Side-chain substitutions in an antibody Fv directed at XapR

The site on XapR, the xanthosine operon regulatory protein of Pseudomonadota, poses a problem of mixed chemistry. Its helices, loops and strands place leucine and methionine side chains among glutamates and arginines, so a binder has to cover nonpolar surface while accommodating charges of both signs. The binder here is an antibody Fv made of heavy-chain (HC) and light-chain (LC) variable domains. All structures and binding effects below are computed, and none rests on experimental measurement.

Target sequence, possibly a single domain of the protein: MERTHRIDLKLLRYFLAVAEELHFGRAAARLNMSQPPLSIHIKDLEQQLGTLLFVRHSRSVALTHAGKILMEESRRLLSSANQALARVEQIGGVRRDG

Starting Fv: VH: EVQLVESGGGLIQPGGSLRLSCAASGLTLGIYHMHWVRQAPGKGLEWVSVLFYDGSTNYADSVKGRFTISRNNSKNTLYLQMNSLRAEDTAIYYCARRVILGLDSWGQGTLVTVSS VL: DIQMTQSPSSVSASVGDRVTITCRASQGIDNRLAWYQQKPGKAPQLLIYAASNLQSGVPPRFSGSGSGTDFTLTITSLQPEDFASYYCQQVGVDGTFTFGGGTKVEIK

A model of the two together, with the target as the first chain:
């Protein structure tokens, strides 16, 4: 059985915004988007991973254990991607000093 | 097991400088927001500074321009450089980690006394 | 500047009592509020984050409620080990992290 994860860095950034805010409305505002599409993206991510990342009660949001792991891994992945792009930029001749 | 251990406190004259260190173990410092919080003898908690995981910083007005928060990721150590120290800076200084909306790990603190 | 006003400044109570501590923000802070316990001579410990989420390992007799400007920490059956000072904190609403003045809970 072939299994494919279709998760891009944008989806991880959406997840991190919700994880940092623990509030879907504030996370959506931070991302310059409305809340319904953000909620759909988070549900899609949870479905693809086969686990919940957030626990939602009435007006509160918390990370699950899996959610905390993904937050830490997402921070590592995005930092590594930024470092890689910066390294490529240096080789490509984008100069800051001469 | 997460541990934060502060050091570098001591007795200093007004106008002097000190650098505090916070050695971290059981966590990778660079993926968390890190804070300094102080407590003057017999007083409440006062937030001092934050180093966000993306490297940006902020400071309480009372220390802005005199204190600098920084880190060395290879040594897994947080720093607070304190310049132009005043008597009102006398306090126990804690380092603390923020993962989400709370300071969930704290060191035991290091005492800084600023006195003639 | 966001000011955090805690009340009462102290309370004296018996084992088994219900204790309520309030915290008021000078402006709306949504759910960006934490509660801490500090025992004499020790570092603070996180009790509640995001106004109502219980930190792992914290006894269920502690609970937090409120949003916006008015927040409450409740201890439903006070125990001898709950003798401590308690602090609220606004968490990054304006890029600062202001604490309330604290509440000392004394056990009779």
């Amino acid at each position: 059985m072939e299994r494919t994860h279709r998760i891009d860095l944008k989806l991880l950034r959406y997840f991190l915004a919700v994880a940092e805010e623990l509030h879907f409305g504030r996370a959506a505002a931070r991302l310059n988007m409305s809340q319904p599409p953000l909620s759909i993206h988070i549900k899609d991510l949870e479905q693809q991973l086969g686990t919940l990342l957030f626990v939602r009660h009435s007006r509160s949001v918390a990370l699950t254990h899996a959610g905390k792991i993904l937050m830490e891994e997402s921070r590592r992945l995005l930092s590594s991607a930024n470092q890689a792009l910066a390294r490529v930029e240096q080789i490509g001749g984008v100069r800051r000093d001469g | 097991e997460v541990q934060l251990v502060e050091s570098g406190g001591g007795l200093i004259q007004p106008g002097g400088s000190l650098r505090l260190s916070c050695a971290a173990s059981g966590l990778t410092l660079g993926i968390y927001h890190m804070h300094w919080v102080r407590q003057a003898p017999g007083k409440g908690l006062e937030w001092v500074s934050v180093l966000f995981y993306d490297g940006s910083t902020n400071y309480a007005d009372s220390v802005k321009g005199r204190f600098t928060i920084s880190r060395n990721n290879s040594k897994n150590t947080l720093y607070l450089q304190m310049n132009s120290l005043r008597a009102e800076d006398t306090a126990i200084y804690y380092c603390a980690r923020r993962v989400i909306l709370g300071l969930d790990s704290w060191g035991q603190g290091t005492l800084v006394t600023v006195s003639s | 500047d966001i000011q955090m006003t805690q009340s009462p400044s102290s309370v004296s109570a018996s084992v088994g009592d219900r204790v309520t501590i309030t915290c008021r923000a000078s402006q709306g802070i949504d759910n960006r509020l934490a509660w801490y316990q500090q025992k004499p001579g020790k570092a603070p410990q996180l009790l509640i984050y995001a106004a109502s989420n219980l930190q792992s390992g914290v006894p269920p007799r502690f609970s937090g409620s409120g949003s916006g400007t008015d927040f409450t920490l409740t201890i439903t059956s006070l125990q001898p080990e709950d003798f401590a000072s308690y602090y609220c904190q606004q968490v990054g609403v304006d890029g600062t992290f202001t604490f309330g003045g604290g509440t000392k809970v004394e056990i009779k």

Numbering runs sequentially along each chain. Binder residues are marked HC or LC, and unmarked residues belong to the target. In the starting model, the HC loops lie against the helix carrying M71, E72, R75 and R76, while the LC meets E21, L22, R26 and the backbone of V61. Each variant is built on, and compared with, the baseline, meaning the best design so far.

1. With HC I100→V in CDR-H3 and LC F97→I in CDR-L3, predicted binding is essentially unchanged. HC I100 rests against M71, whereas the shorter valine touches L22, exchanging one nonpolar partner for another. LC position 97 has no persistent target contact with either side chain. The starting design remains the baseline.

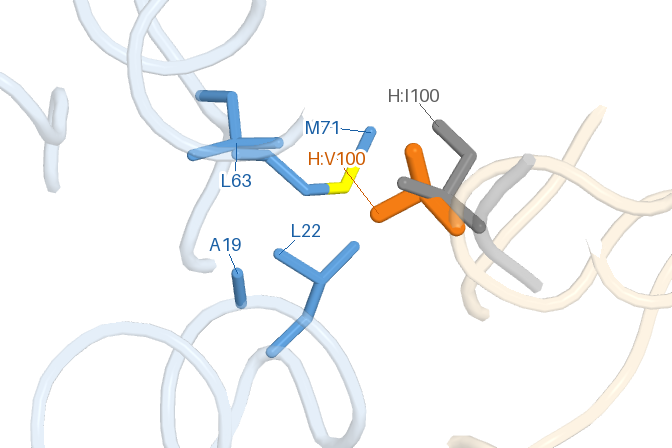
HC I100→V near L22 and M71, with the old side chain in gray, the new one in orange and target residues in blue. Dashes in these pictures mark polar contacts in a single prediction; only those that persist from model to model count as bonds in the text.

2. Combining HC Y53→W in CDR-H2 with LC S52→L in CDR-L2 gives a variant that comes out ahead in the prediction. The tryptophan keeps the tyrosine's contact with R75 and extends to L78. LC S52 only grazes S60, while the leucine lies against R59. Both substitutions add nonpolar surface, and either could supply the gain. Both enter the baseline.

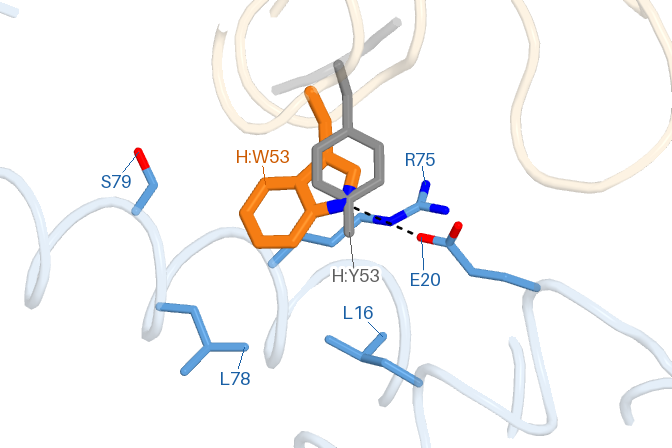
HC Y53→W beside R75 and L78.

3. LC R32→Q, in CDR-L1, has a neutral predicted effect. The arginine forms a salt bridge with E21 but also lies against the like-charged R26. Glutamine gives up the salt bridge, stays against R26 and hydrogen-bonds to it. The lost attraction and the relieved repulsion plausibly cancel, and the baseline keeps arginine.

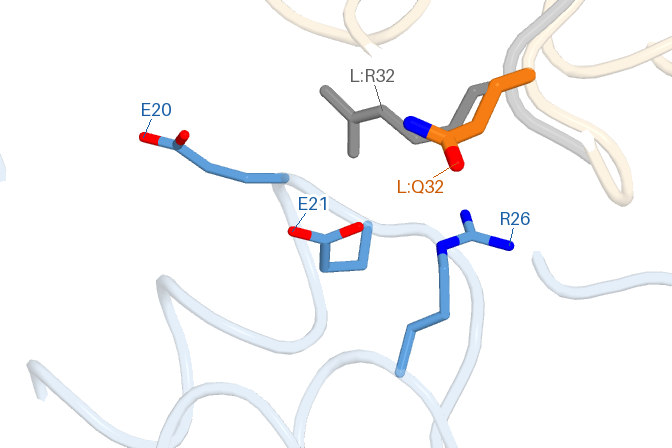
LC R32→Q beside E21 and R26.

4. The variant carrying HC I31→H in CDR-H1 and HC W53→I is predicted to bind far more weakly. In the baseline, HC I31 nestles against E72, R75 and R76 and makes a backbone hydrogen bond to R75, while HC W53 covers R75 and L78. The variant cannot be placed reliably, so its contacts are unknown. Disturbing both of these partners of R75 may be too much, but their shares cannot be separated. Neither substitution is kept.

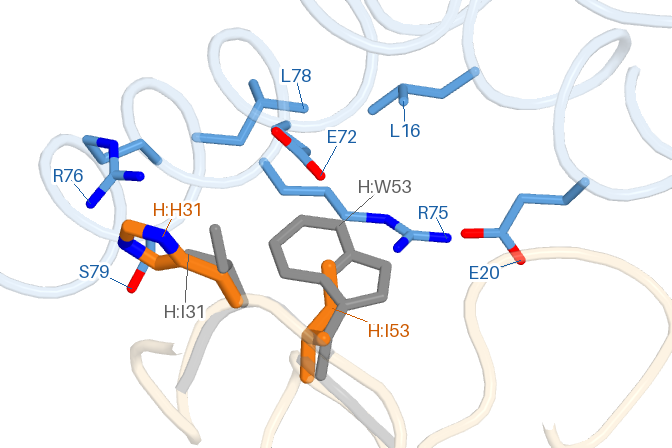
HC I31→H and HC W53→I near E72, R75, R76 and L78, with the variant laid onto the earlier design's pose.

5. Reverting HC W53→Y leaves the prediction about level. Tyrosine stays on R75 and trades the L78 contact for a hydrogen bond to E20, while HC H33 loses its hydrogen bond to R75. Either aromatic ring seems to serve, which suggests that the gain in variant 2 does not rest on tryptophan alone. The baseline retains HC W53.

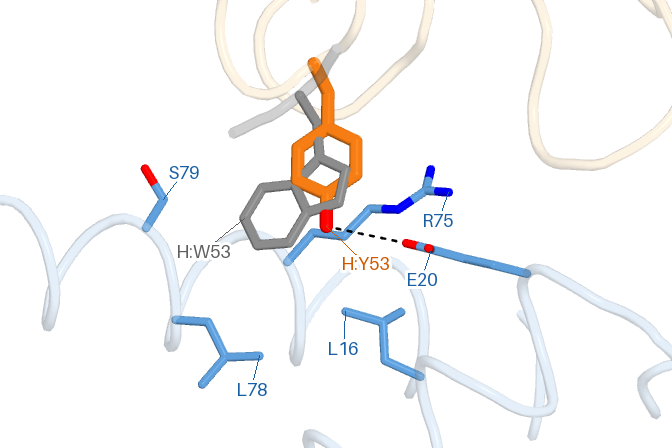
HC W53→Y among E20, R75 and L78.

6. LC L52→Y makes no appreciable difference to predicted binding. Tyrosine preserves the leucine's contact with R59 and also reaches S60, although the hydrogen bond from HC H33 to R75 disappears. The position appears to accept either bulky side chain, and leucine stays.

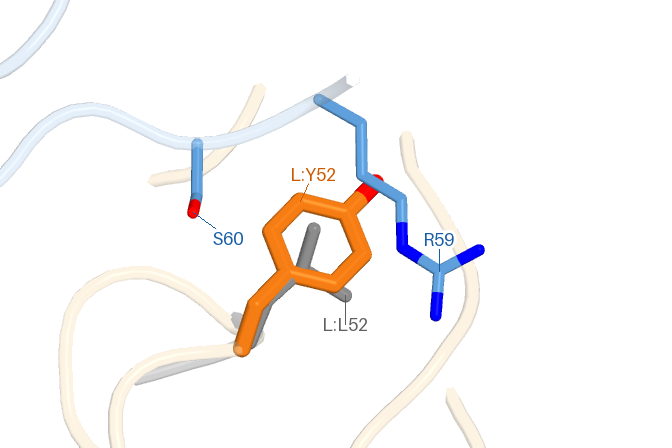
LC L52→Y beside R59 and S60.

7. For the adjacent CDR-H3 substitutions HC I100→L and HC L101→K, the predicted effect is negative. Both original residues touch L22 in the current baseline. The new leucine turns to L63 and M71, while the lysine forms a salt bridge with E21 and hydrogen-bonds to the backbone of E20, but comes close to the positive R26. Uncovering L22 and adding repulsion may together outweigh the new polar bonds. The pair is discarded.

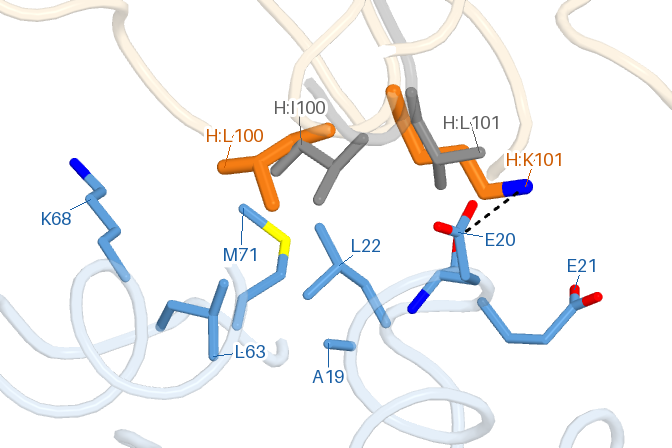
HC I100→L and HC L101→K among E20, E21, L22, L63 and M71.

8. HC V99→F, also in CDR-H3, is predicted to bind more tightly. Valine touches M71, whereas the phenyl ring spans K68, M71 and E72, and the backbone hydrogen bond to R75 persists. The ring probably gains by covering the aliphatic stems of the charged residues as well as the methionine, even though HC W53 loses touch with L78. This single substitution joins the baseline.

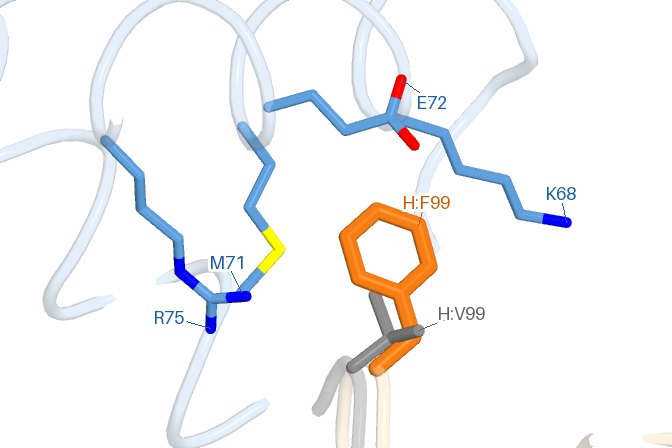
HC V99→F against K68, M71, E72 and R75.

9. When HC I31→R is paired with HC I100→V, the design falls far behind in the prediction. HC I31 had been lying against E72, R75 and R76, and HC I100 against L22, L63 and M71; the variant has no dependable modelled arrangement. Since HC V100 was tolerated in variant 1, suspicion falls on the arginine, which would bring positive charge next to R75 and R76. The baseline is unchanged.

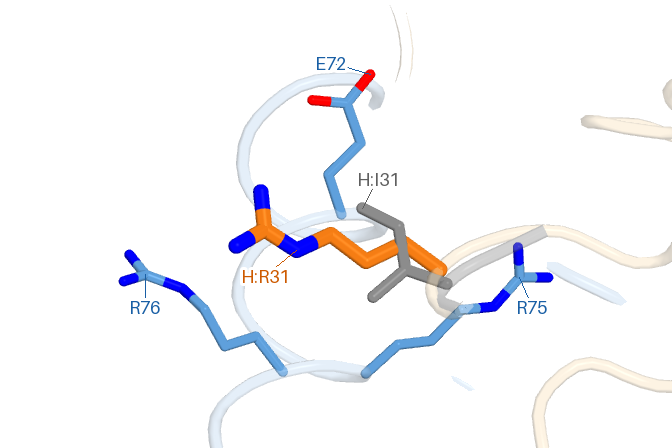
HC I31→R near E72, R75 and R76.

10. Predicted binding is weaker with LC R32→F. Phenylalanine lies against R26 but cannot replace the salt bridge to E21, and neighbouring LC N31 loses its hydrogen bond to the L22 backbone. Glutamine also gave up that salt bridge, without penalty, so the likelier cost is a ring that offers no hydrogen bond in return and unsettles its neighbour. Arginine is retained.

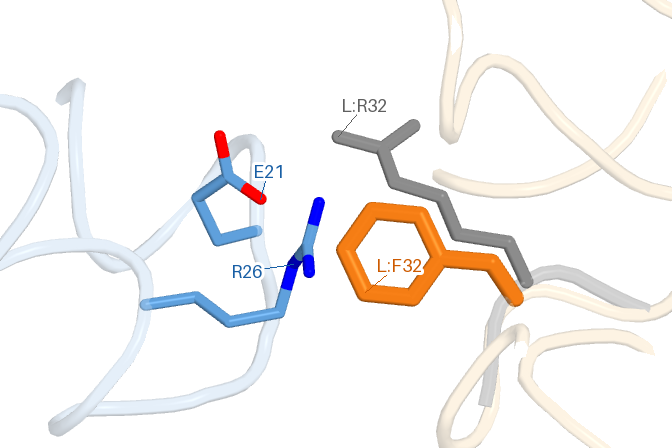
LC R32→F beside E21 and R26.

11. HC I31→Y together with LC N31→L, in CDR-L1, has a strongly negative predicted effect. No trustworthy placement emerges from which to read new contacts. Tyrosine may be too large for the isoleucine's place against E72, R75 and R76, and leucine lacks the amide with which LC N31 hydrogen-bonds to R26 and the L22 backbone. Either could be responsible, and both are dropped.

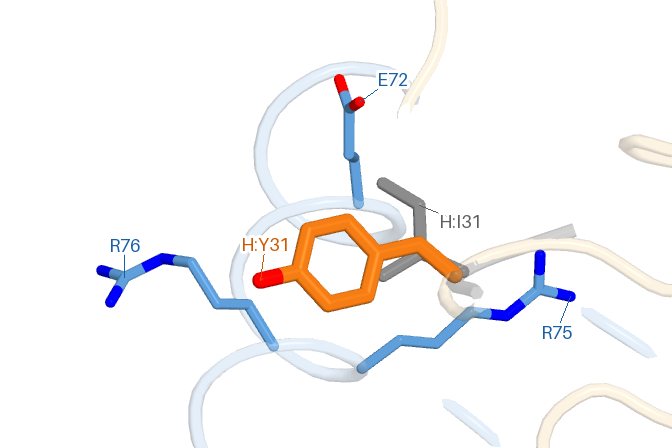
HC I31→Y near E72, R75 and R76.

12. LC V93→D, in CDR-L3, comes out ahead in the prediction. Valine has no lasting target contact, whereas the aspartate variant makes a backbone hydrogen bond to R30. Elsewhere, HC T28 gains a hydrogen bond to R76, HC H33 meets E20 and HC W53 regains L78, while HC F99 loses its backbone bond to R75 and HC I100 leaves M71. A negative charge may suit the surroundings of R30, but no salt bridge appears, and the gain could reflect this wider adjustment. LC D93 is carried forward.

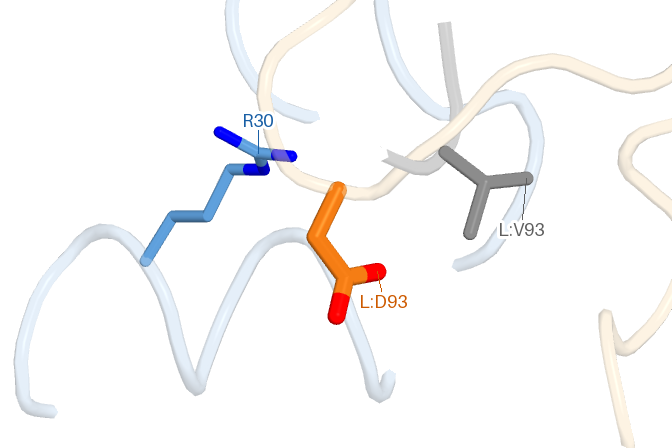
LC V93→D beside R30.

13. With HC I31→L and HC I100→T, predicted binding is stronger. Leucine reproduces the isoleucine's contacts with E72, R75 and R76, including the backbone hydrogen bond. Threonine keeps L22 and exchanges L63 for M71, while HC F99 picks up L63 and leaves E72. The hydrogen bond from HC T28 to R76 and a salt bridge from HC R98 to E20 are lost. The contacts do not clearly explain the gain or assign it to one substitution. Both pass into the baseline.

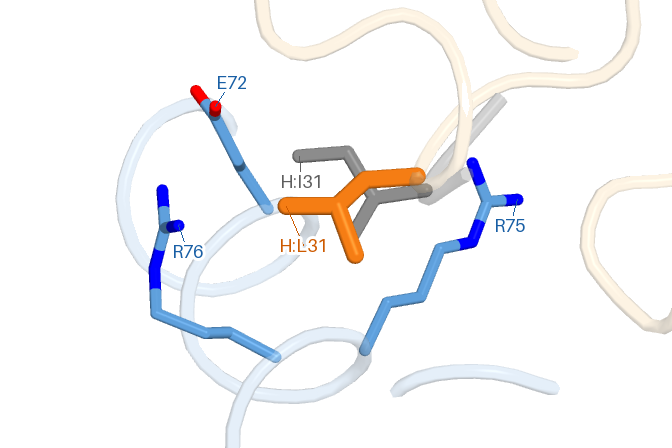
HC I31→L against E72, R75 and R76.

14. The variant with HC W53→L and HC F99→M is predicted to bind much more weakly. Leucine holds R75 but not L78, and methionine touches M71 in place of the ring's L63 and K68. HC H33 also loses its hold on E20, and HC T100 its contact with M71. Both replacements are hydrophobic, so the missing property is probably the breadth and rigidity of a ring, at one position or both. The baseline stands.

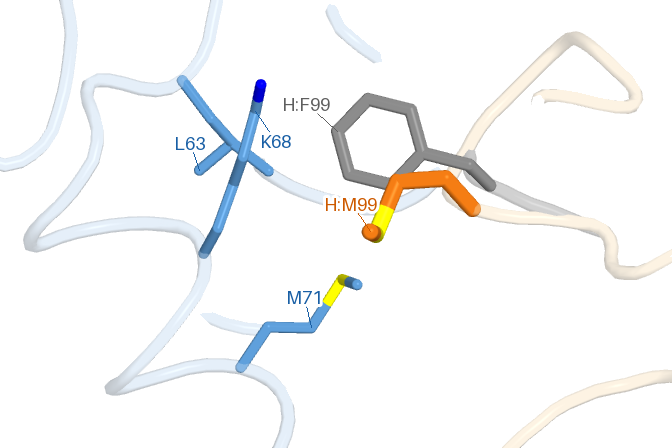
HC F99→M among L63, K68 and M71.

15. HC L31→N with HC F99→V lands far behind in the prediction. Asparagine keeps the backbone bond to R75 and touches E72, but no longer lies along R75 and R76. Valine reaches M71 without covering L63 or K68, and HC T100 loses M71. The reversal of variant 8 probably accounts for part of the loss, so the asparagine's share is uncertain. Neither is adopted.

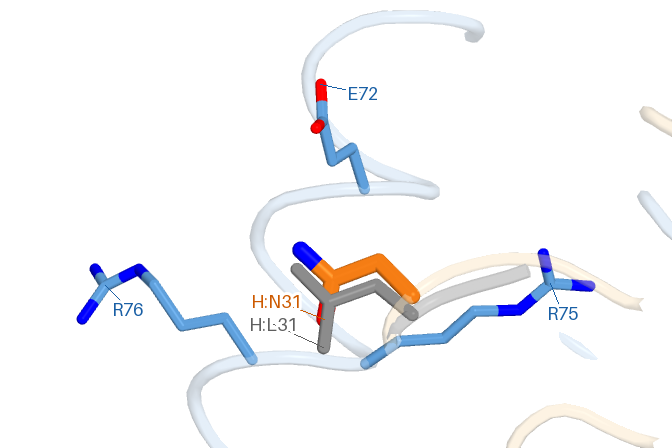
HC L31→N near E72, R75 and R76.

16. On its own, HC W53→V has a negative predicted effect. Valine still touches R75 but falls short of L78, and HC H33 no longer rests against E20. Tyrosine also missed L78 without penalty, so the more consistent inference is that this position benefits from a large aromatic face beside R75. Tryptophan stays.

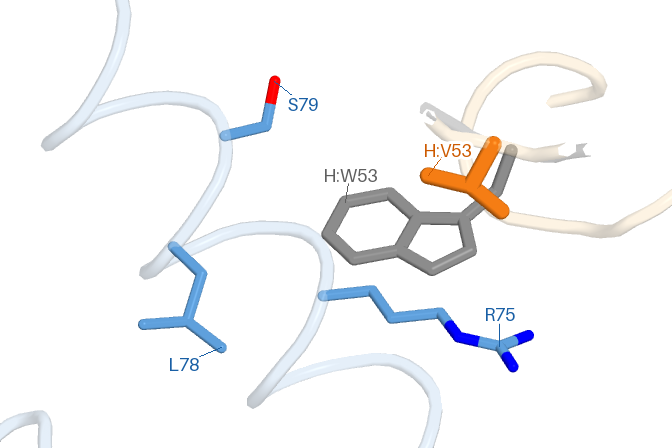
HC W53→V near R75 and L78.

17. HC T28→N, in CDR-H1, leaves predicted binding about where it was. Threonine only brushes E72 and R76, and asparagine makes no stable contact; HC H33 also ceases to lie against E20. This peripheral position seems to contribute little, and the baseline keeps threonine.

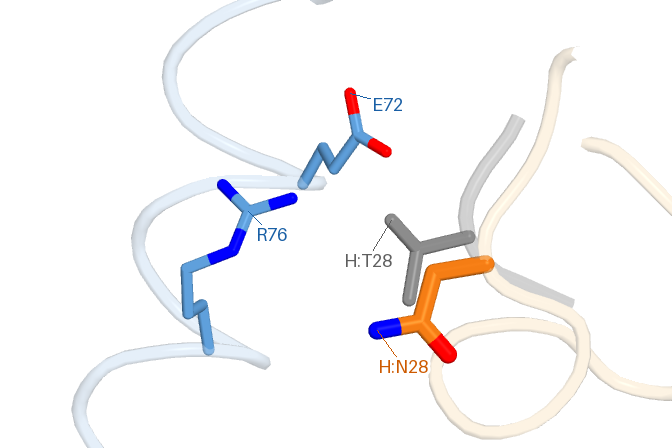
HC T28→N near E72 and R76.

18. For HC L31→T combined with HC T100→A, predicted binding is weaker. HC T31 retains R75, R76 and the backbone hydrogen bond but loses E72, while HC A100 retains L22 but loses M71. HC T28 recovers its hydrogen bond to R76, evidently without compensating. Each smaller side chain covers less of the target, and either may contribute to the loss. Both are set aside.

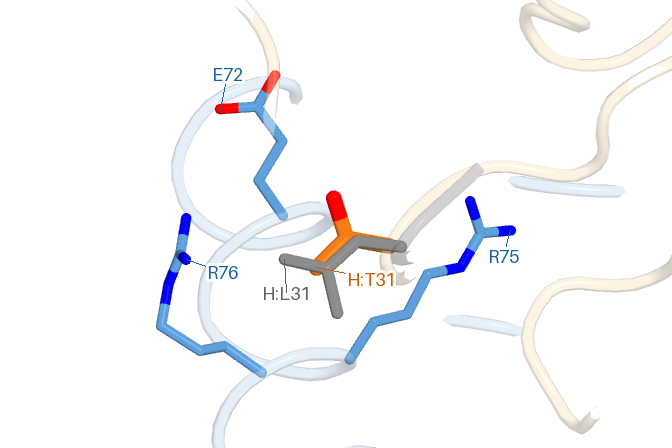
HC L31→T against E72, R75 and R76.

The best design overall is variant 13, which carries HC I31→L, HC Y53→W, HC V99→F, HC I100→T, LC S52→L and LC V93→D. It comes out far ahead of the starting Fv in the prediction, with a confidently modelled interface.

Final Fv: VH: EVQLVESGGGLIQPGGSLRLSCAASGLTLGLYHMHWVRQAPGKGLEWVSVLFWDGSTNYADSVKGRFTISRNNSKNTLYLQMNSLRAEDTAIYYCARRFTLGLDSWGQGTLVTVSS VL: DIQMTQSPSSVSASVGDRVTITCRASQGIDNRLAWYQQKPGKAPQLLIYAALNLQSGVPPRFSGSGSGTDFTLTITSLQPEDFASYYCQQVGDDGTFTFGGGTKVEIK

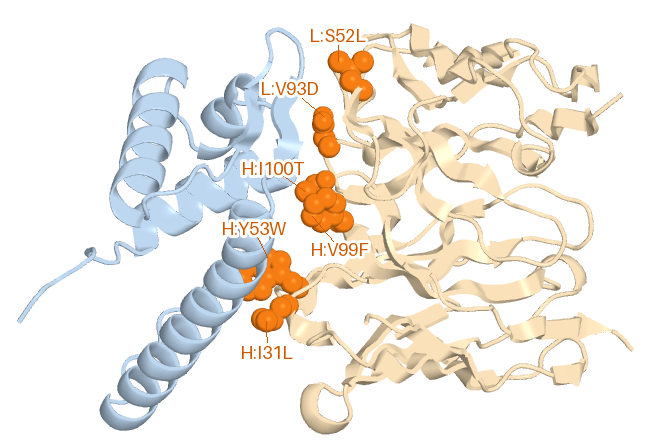
The whole final complex, with the target in pale blue, the binder in pale orange and the side chains that differ from the start as orange spheres.

Against this target, the predictions favor nonpolar side chains laid along the stems of charged residues, with hydrogen bonds around them. On the helix bearing E72, R75 and R76, they favor leucine or isoleucine at HC 31 and tryptophan or tyrosine at HC 53. Phenylalanine is preferred at HC 99, over L63 and K68, and a medium-sized residue such as threonine suits HC 100, between L22 and M71. HC Y32 and HC H33 add hydrogen bonds to E72 and E20.

On the LC side, the favored design keeps LC D30 and LC N31 as polar partners of R26, LC Y49 and LC A50 against L22, and LC N53 bonded to the V61 backbone. The predictions accept arginine or glutamine at LC 32 and leucine or tyrosine at LC 52, and prefer aspartate to valine at LC 93, although its R30 contact is not a steady feature of the final model.

They disfavor valine at HC 53 or HC 99 and phenylalanine at LC 32. Aromatic, charged or small polar residues at HC 31, and lysine at HC 101 near R26, also look best avoided, with the reservation that each was tested only alongside another substitution.